Target, a ribose-5-phosphate isomerase from Pseudobdellovibrionaceae: MKIYIGSDHGGFDLKQELLGSLSALGTSLGKSFEFKDLGCYTSESVNYPDLAKLVCESVLDDYKKLPHFTASEDALSYESVGILFCGSGQGMAMKANKYQQIRAGLCWNSEITTLAREHNNANILCLPGRYINSPVALEMVRIFLTTPFAKGRHSIRVDKIANTI

Starting design, an 86-residue minibinder: GRDELIDAMVYSLRATLRRQRARAGDTSAEGQARIDRDLEELGRLLREAYAAGDEAGAARYAAAIRERFSTVDPAFTNFHLDLIAQ

Co-folded model of the target and the binder:
């Protein structure tokens, strides 16, 4: 599975702190993860919507290759997911959720991350890098990449999120 | 392999310690250089112990990493050290 990673200036330091840990995470779980860092690559200020766009479009380009993509299938069975590192995470999550096929979860602890996966089938994780530290973020990424979608009553609700208003 | 896991640990600990020092207002280049040297030395010694089959030496250098860099949350450090030991 491919994991596209992006950050703005506010999330850059947390992303850099985690890169080594993330490269080892697949080995830790006995899984084949391919982490793709799409930027930013410096501490210079960037327009966060552009990084959200880059990650979301990379994920969605991979989804176009799937013969029978549906929002009610577990996102962990897809070709790829994304992770966005930001300051507060608000703007990143708002931009990501403009894409009809994206369910971006703004998460700040393990419990919320579990729920974003179990109940909402999140395919993008947004991390508020100014408010969480590396151990919390590493555990949240582990949860995001390993917690199955519960389906059942949640499948209908996830389909309603995907529908045009 | 194990060598790549040790490199991954050194990378992540260095970045974490740099951020901790910055948050504490410690901007000295000498302080960071000492951390970088100790990380690289202990990482090298750990690698050499495993390559020689020296389990006691590997355990000593893992313990030295935990002690030297004790300001890093042990859950984060032990994620790496436990994985390297497997």
């Amino acid at each position: 599975m491919k994991i596209y990673i992006g950050s703005d200036h506010g999330g850059f330091d947390l992303k850099q702190e985690l890169l080594g840990s993330l490269s080892a995470l697949g080995t830790s779980l006995g899984k084949s993860f391919e982490f793709k860092d799409l930027g930013c690559y410096t501490s210079e200020s960037v327009n966060y919507p552009d990084l959200a766009k880059l990650v979301c479009e990379s994920v969605l380009d991979d989804y176009k290759k799937l013969p029978h993509f549906t929002a009610s299938e577990d996102a962990l069975s897809y070709e790829s997911v994304g992770i966005l590192f930001c300051g507060s995470g608000q703007g990143m999550a708002m931009k990501a959720n403009k894409y009809q096929q994206i369910r971006a979860g703004l998460c700040w602890n393990s419990e919320i991350t579990t729920l974003a996966r179990e109940h909402n089938n999140a395919n993008i994780l947004c991390l508020p890098g100014r408010y969480i530290n590396s151990p919390v973020a590493l555990e949240m990424v582990r949860i995001f990449l390993t917690t199955p979608f519960a389906k059942g009553r949640h499948s209908i609700r996830v389909d309603k999120i995907a529908n045009t208003i | 392999g194990r060598d790549e896991l040790i490199d991954a640990m050194v990378y992540s600990l260095r970045a974490t310690l740099r951020r901790q020092r910055a948050r504490a207002g410690d901007t000295s280049a000498e302080g960071q250089a000492r951390i970088d040297r100790d990380l690289e030395e202990l990482g090298r010694l750990l690698r050499e112990a495993y390559a020689a089959g020296d389990e006691a030496g590997a355990a000593r250098y893992a313990a030295a990493i935990r002690e030297r860099f004790s300001t890093v949350d042990p859950a984060f450090t032990n994620f790496h050290l436990d994985l390297i030991a497997q």

The site comprises the target's helical stretch from Asp13 to Ser28 and a neighbouring patch around its Pro135 and Leu138. The binder faces it with helices 1 and 4. All structures, and all verdicts on binding, are computed rather than measured. Each variant is built on and compared with the baseline, the best design so far.

## Positions 79 and 83

Problem: Binder Phe79 rests against target Ser21, Ala24, Ser28 and Leu138, and binder Leu83 against Ala24 and Ser28. Can isoleucine in place of Phe79, with valine in place of Leu83, be regarded as beneficial for engaging the target?

Solution: No, the pair is predicted to be highly detrimental. No reliable bound arrangement emerges. Shrinking both side chains may remove too much nonpolar surface, though this variant cannot apportion the blame.

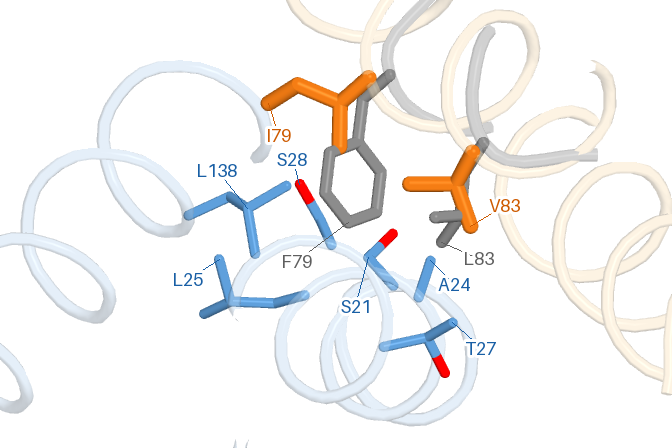
Isoleucine in place of Phe79 and valine in place of Leu83 near target Ala24, Ser28 and Leu138, with old side chains gray, new ones orange and target residues blue. Here and below, any dashes link polar atoms that lie close in one sampled model; some don't hold up in repeat predictions, and the text doesn't count them.

## Position 83

Problem: Binder Leu83 touches target Ala24 and Ser28. Does valine in its place, alone, make a better or a worse binder?

Solution: A better binder, by prediction, and the new baseline. Val83 meets target Thr27 and Ser28, where a compact side chain may fit more comfortably. This points to Ile79 as the previous variant's liability.

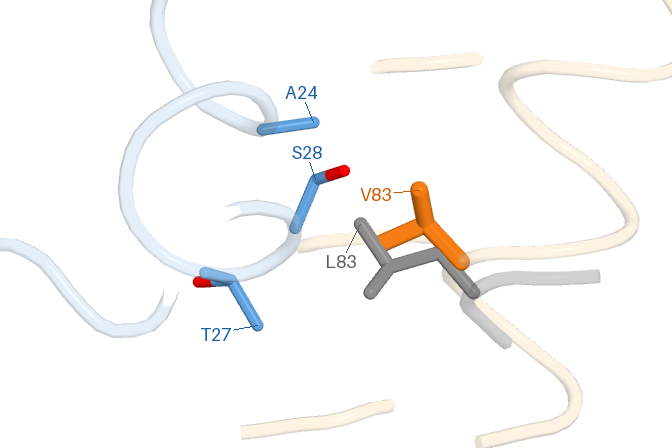
Valine in place of Leu83, beside target Ala24, Thr27 and Ser28.

## Position 80

Problem: Binder His80 lies against target Ser21 and hydrogen-bonds to it. Is the variant with leucine in place of His80 a weaker or stronger partner?

Solution: Much weaker, the calculations suggest, and it cannot be placed on the target with confidence. Leucine's side chain cannot hydrogen-bond, so it probably deprives the serine hydroxyl of a partner.

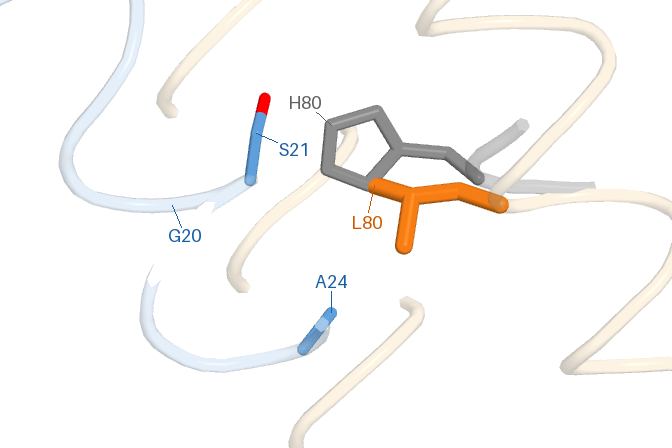
Leucine in place of His80, overlaid on the earlier pose near target Gly20, Ser21 and Ala24.

## Positions 8 and 83

Problem: Binder Ala8 touches target Gly20, and binder Val83 touches target Thr27 and Ser28. How should glutamine in place of Ala8, with methionine in place of Val83, rank against the baseline?

Solution: Far below it in predicted binding, with no dependable pose. Either longer side chain could crowd the target helix.

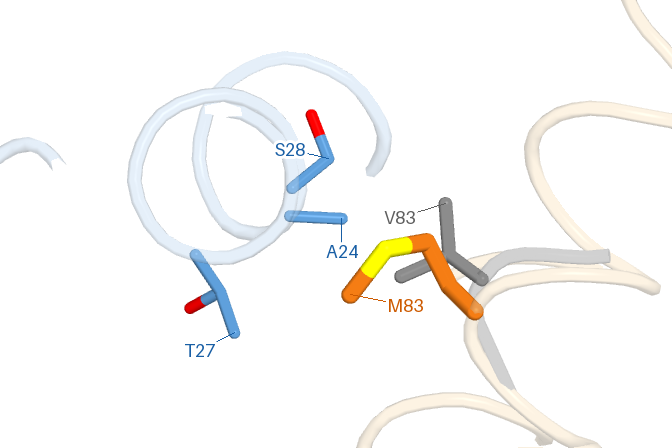
Methionine in place of Val83, near target Ala24, Thr27 and Ser28.

## Position 22

Problem: Binder Ala22 makes no consistent contact with the target. With arginine in its place, is binding expected to be tighter than the baseline's?

Solution: Yes, modelled binding is tighter, and the edit is kept. Arg22 forms a salt bridge with target Asp13. Its long, positive side chain apparently reaches a carboxylate that alanine cannot use.

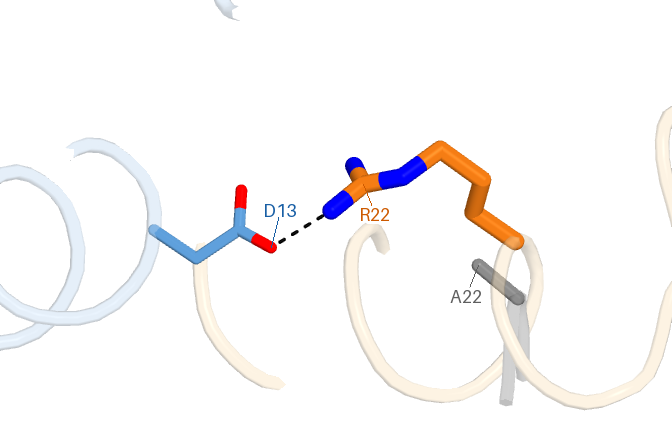
Arginine in place of Ala22, with target Asp13.

## Position 16

Problem: Binder Thr16 sits against target Glu17. Rate histidine in place of Thr16 for its effect on binding.

Solution: Very harmful, by prediction. His16 still touches Glu17 and adds a hydrogen bond to it, so the contacts do not explain the loss. The ring may be too bulky here.

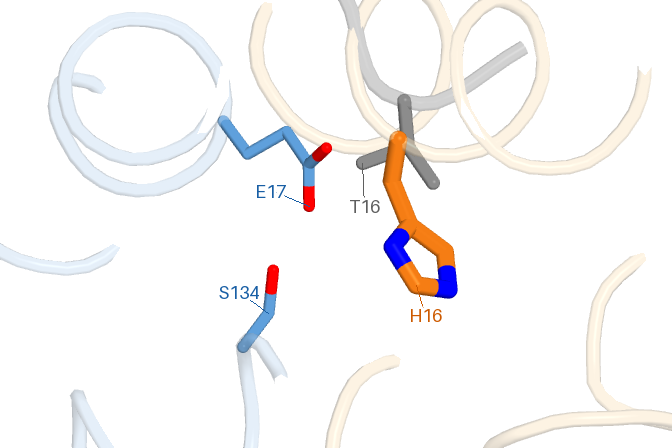
Histidine in place of Thr16, near target Glu17 and Ser134.

## Positions 16 and 75

Problem: Binder Thr16 contacts target Glu17, while binder Ala75 only grazes target Pro135. Can valine in place of Thr16, with arginine in place of Ala75, be regarded as beneficial?

Solution: Yes, the computed effect is beneficial, and both edits join the baseline. Val16 keeps the Glu17 contact, and Arg75 settles against Pro135. Valine preserves threonine's branched shape, while arginine's methylene groups may cover the proline ring. Either could account for the gain.

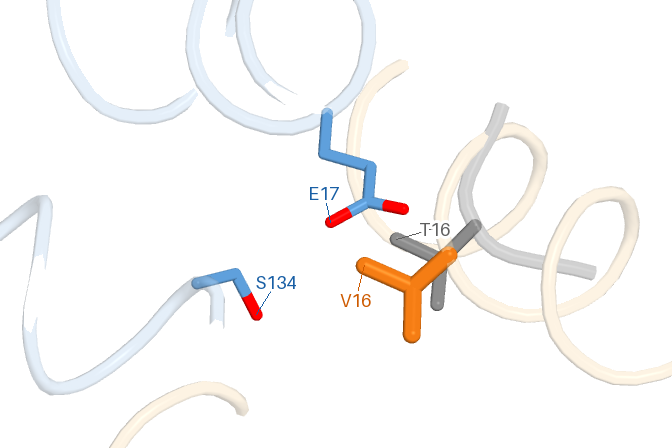
Valine in place of Thr16, near target Glu17 and Ser134.

## Positions 11 and 79

Problem: Binder Tyr11 hydrogen-bonds to target Gln16 and touches target Leu19. Binder Phe79 now spans target Ser21, Ala24, Leu25, Ser28 and Leu138. Do arginine in place of Tyr11 and isoleucine in place of Phe79 make a better or a worse binder?

Solution: A far worse binder, as modelled. Arg11 finds no lasting contact, Ile79 retains only Leu25 and Leu138, and binder Leu5 loses target Ala24. Removing both aromatic rings probably thins the interface along both helices.

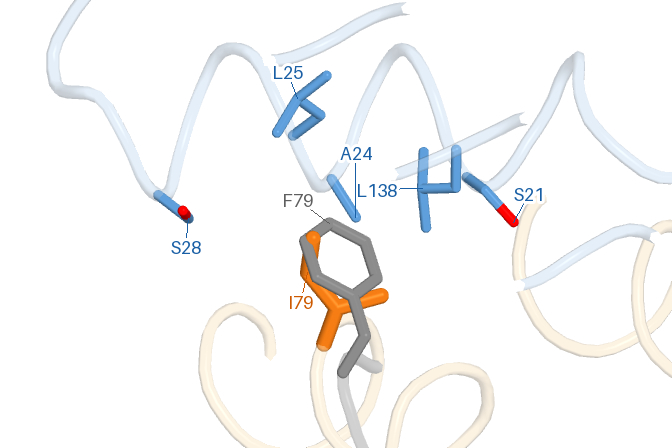
Isoleucine in place of Phe79, near target Ala24, Leu25 and Leu138.

## Positions 15 and 80

Problem: Binder Ala15 nestles against target Gln16 and Glu17, and binder His80 hydrogen-bonds to target Ser21. With lysine in place of Ala15 and leucine in place of His80, is the variant a weaker or stronger partner?

Solution: Much weaker, by prediction, with no convincing bound position. Leu80 is already damaging alone and may suffice to explain this, leaving the lysine's effect unknown.

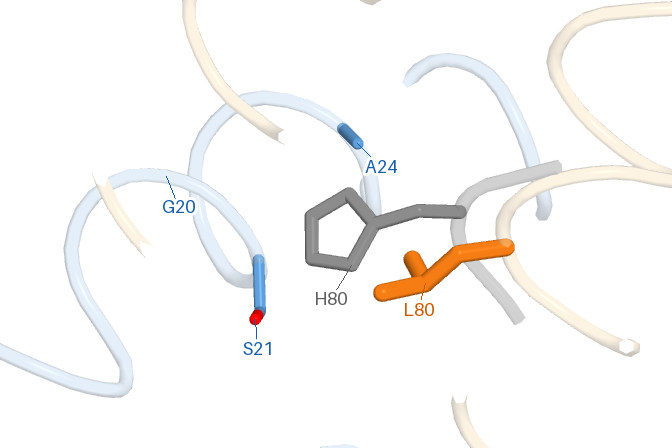
Leucine in place of His80, superimposed on the earlier pose beside target Gly20, Ser21 and Ala24.

## Position 79

Problem: Binder Phe79 covers target Ser21, Ala24, Leu25, Ser28 and Leu138. How should the variant with valine in its place rank against the baseline?

Solution: Far below it in computed binding. Val79 reaches only Ala24 and Leu138, and target Ala24 trades its contact with binder Leu5 for one with binder Val83. A small branched side chain seems unable to fill the space the ring occupies, consistent with both isoleucine variants.

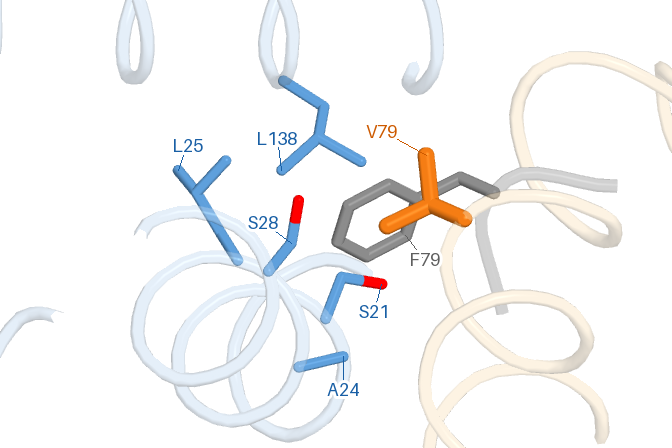
Valine in place of Phe79, near target Ala24, Leu25 and Leu138.

## Positions 5 and 75

Problem: Binder Leu5 touches target Ala24 and Thr27, and binder Arg75 leans on target Pro135. With histidine in place of each, does the variant bind more tightly than the baseline?

Solution: No; predicted binding is much weaker. His5 touches and hydrogen-bonds to Thr27 but leaves Ala24, which binder Val83 picks up. His75 has no stable contact. The new bond probably cannot repay the lost nonpolar packing, though neither edit is isolated.

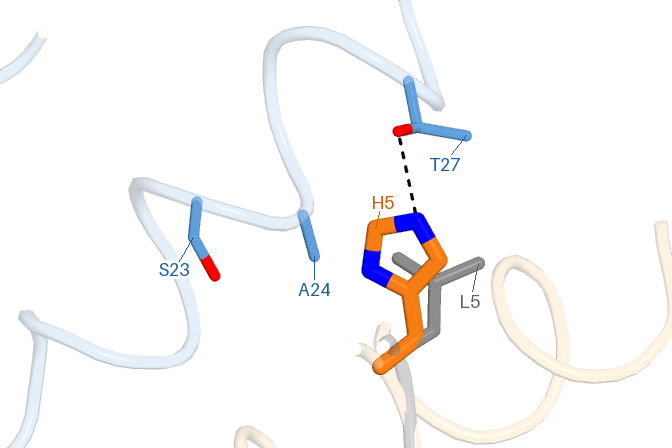
Histidine in place of Leu5, near target Ser23, Ala24 and Thr27.

## Positions 15 and 16

Problem: Binder Ala15 meets target Gln16 and Glu17, and binder Val16 also meets Glu17. Rate phenylalanine in place of Ala15 together with threonine in place of Val16.

Solution: Harmful, according to the prediction. Both positions keep their partners and Thr16 adds a hydrogen bond to Glu17, but binder Phe79 loses target Ser28. The new ring may shift the binder, or giving up valine may itself be costly.

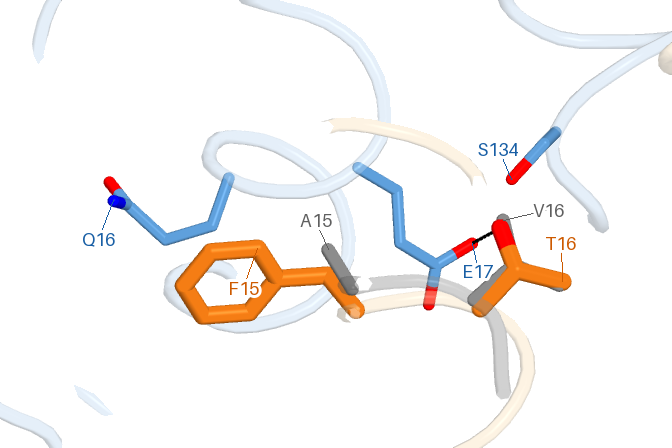
Phenylalanine in place of Ala15 and threonine in place of Val16, near target Gln16 and Glu17.

## Positions 8 and 19

Problem: Binder Ala8 touches target Gly20. Binder Arg19 contacts target Asp13, forms a salt bridge with target Glu17 and hydrogen-bonds to the backbone of target Gly129. Can glycine in place of Ala8, with valine in place of Arg19, be regarded as beneficial?

Solution: Yes, the pair is predicted to be beneficial, and both are carried forward. Gly8 only brushes Gly20, and Val19 keeps just Asp13. Binder Tyr11 and Ser12 now pack against target Gly20, and binder Val83 exchanges target Ser28 for Ala24, while binder Phe79 loses target Ser21 and Ser28. Smaller side chains may let helix 1 seat more closely, outweighing the lost polar bonds, but neither edit can claim the credit alone.

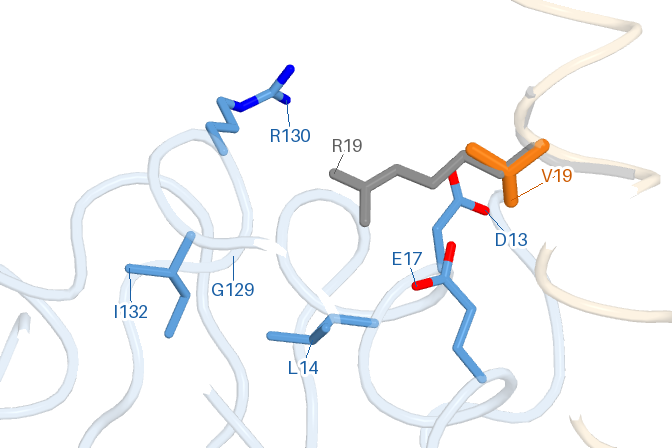
Valine in place of Arg19, near target Asp13, Glu17 and Gly129.

## Positions 12 and 15

Problem: Binder Ser12 hydrogen-bonds to the target backbone at Glu17, Gly20 and Ser21, and to the Ser21 side chain. Binder Ala15 touches target Gln16 and Glu17. Do methionine in place of Ser12 and tyrosine in place of Ala15 make a better or a worse binder?

Solution: A much worse binder, by prediction. Met12 merely touches Gly20, and Tyr15 only Gln16. Binder Arg23 gains a salt bridge to target Asp13 and binder Phe79 regains target Ser28, but these apparently cannot offset the added bulk and lost hydrogen bonds.

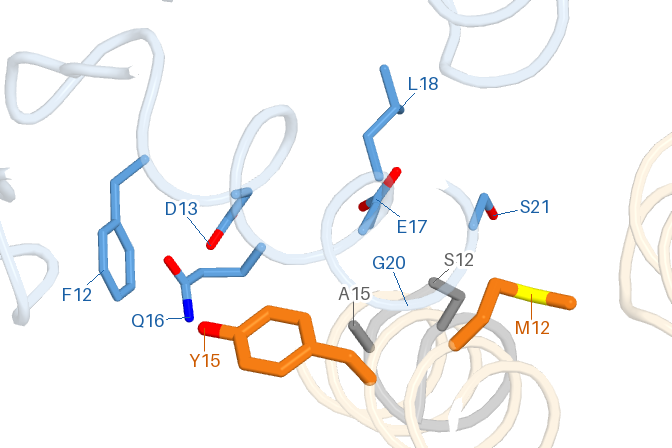
Methionine in place of Ser12 and tyrosine in place of Ala15, near target Gln16, Glu17, Gly20 and Ser21.

## Position 76

Problem: Binder Phe76 lies against target Ser134, Pro135 and Leu138. Is the variant with tyrosine in its place a weaker or stronger partner?

Solution: Weaker, it appears from the modelling. Tyr76 keeps those contacts and adds hydrogen bonds to target Ser21 and the backbone of target Glu17, so the contacts alone give no explanation. Burying another hydroxyl beside an already partnered serine may cost more than it returns.

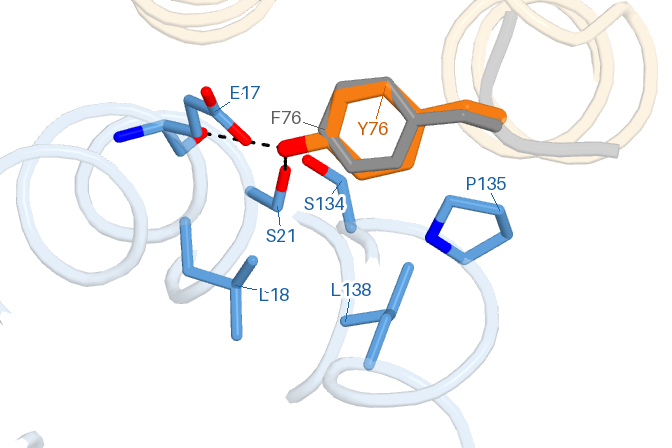
Tyrosine in place of Phe76, near target Glu17, Ser21, Pro135 and Leu138.

## Positions 19 and 80

Problem: Binder Val19 touches target Asp13, and binder His80 touches and hydrogen-bonds to target Ser21. How should arginine in place of Val19, with tyrosine in place of His80, rank against the baseline?

Solution: Far below it in predicted binding. Arg19 restores the salt bridge to target Glu17, and Tyr80 hydrogen-bonds to target Gly20 and Ser21 and reaches target Ala24. However, binder Tyr11 and Ser12 lose their packing against Gly20, and Ser12 loses its bond to the Ser21 side chain. One or both larger residues may prise helix 1 away.

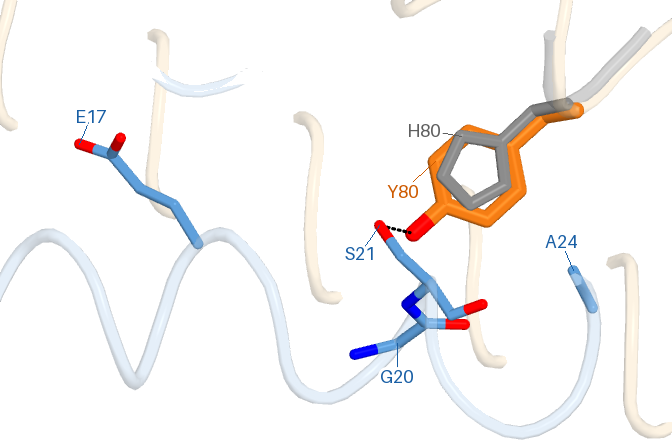
Tyrosine in place of His80, near target Gly20, Ser21 and Ala24.

## The best design and its lessons

The best design overall: GRDELIDGMVYSLRAVLRVQRRRAGDTSAEGQARIDRDLEELGRLLREAYAAGDEAGAARYAAAIRERFSTVDPRFTNFHLDVIAQ

It differs from the start at Gly8, Val16, Val19, Arg22, Arg75 and Val83. It is predicted to bind far better, and its interface is modelled with confidence.

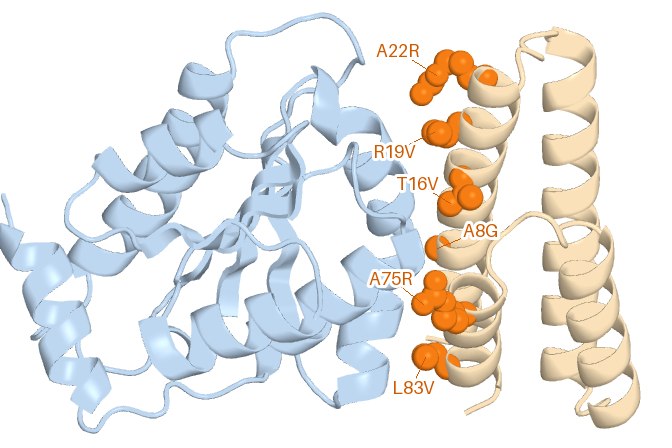
The final complex, with the target pale blue, the binder pale orange and side chains that differ from the start as orange spheres.

The predictions favor a polar centre, with binder Ser12 and His80 hydrogen-bonding to target Ser21. Beside it, they favor phenylalanines at binder positions 76 and 79 around target Leu138, a compact valine at 83, and an arginine at 22 to pair with target Asp13. Evidence from paired edits is less direct, but supports keeping binder Leu5, Tyr11 and Arg75 for packing, with small residues at 8, 15, 16 and 19. The case for Ser12 also rests on a paired edit.

The predictions disfavor shrinking binder Phe79, replacing His80 with leucine, and adding bulk where helix 1 runs close to the target. Extra hydrogen bonds are no guarantee of improvement here, where a close fit appears to matter more.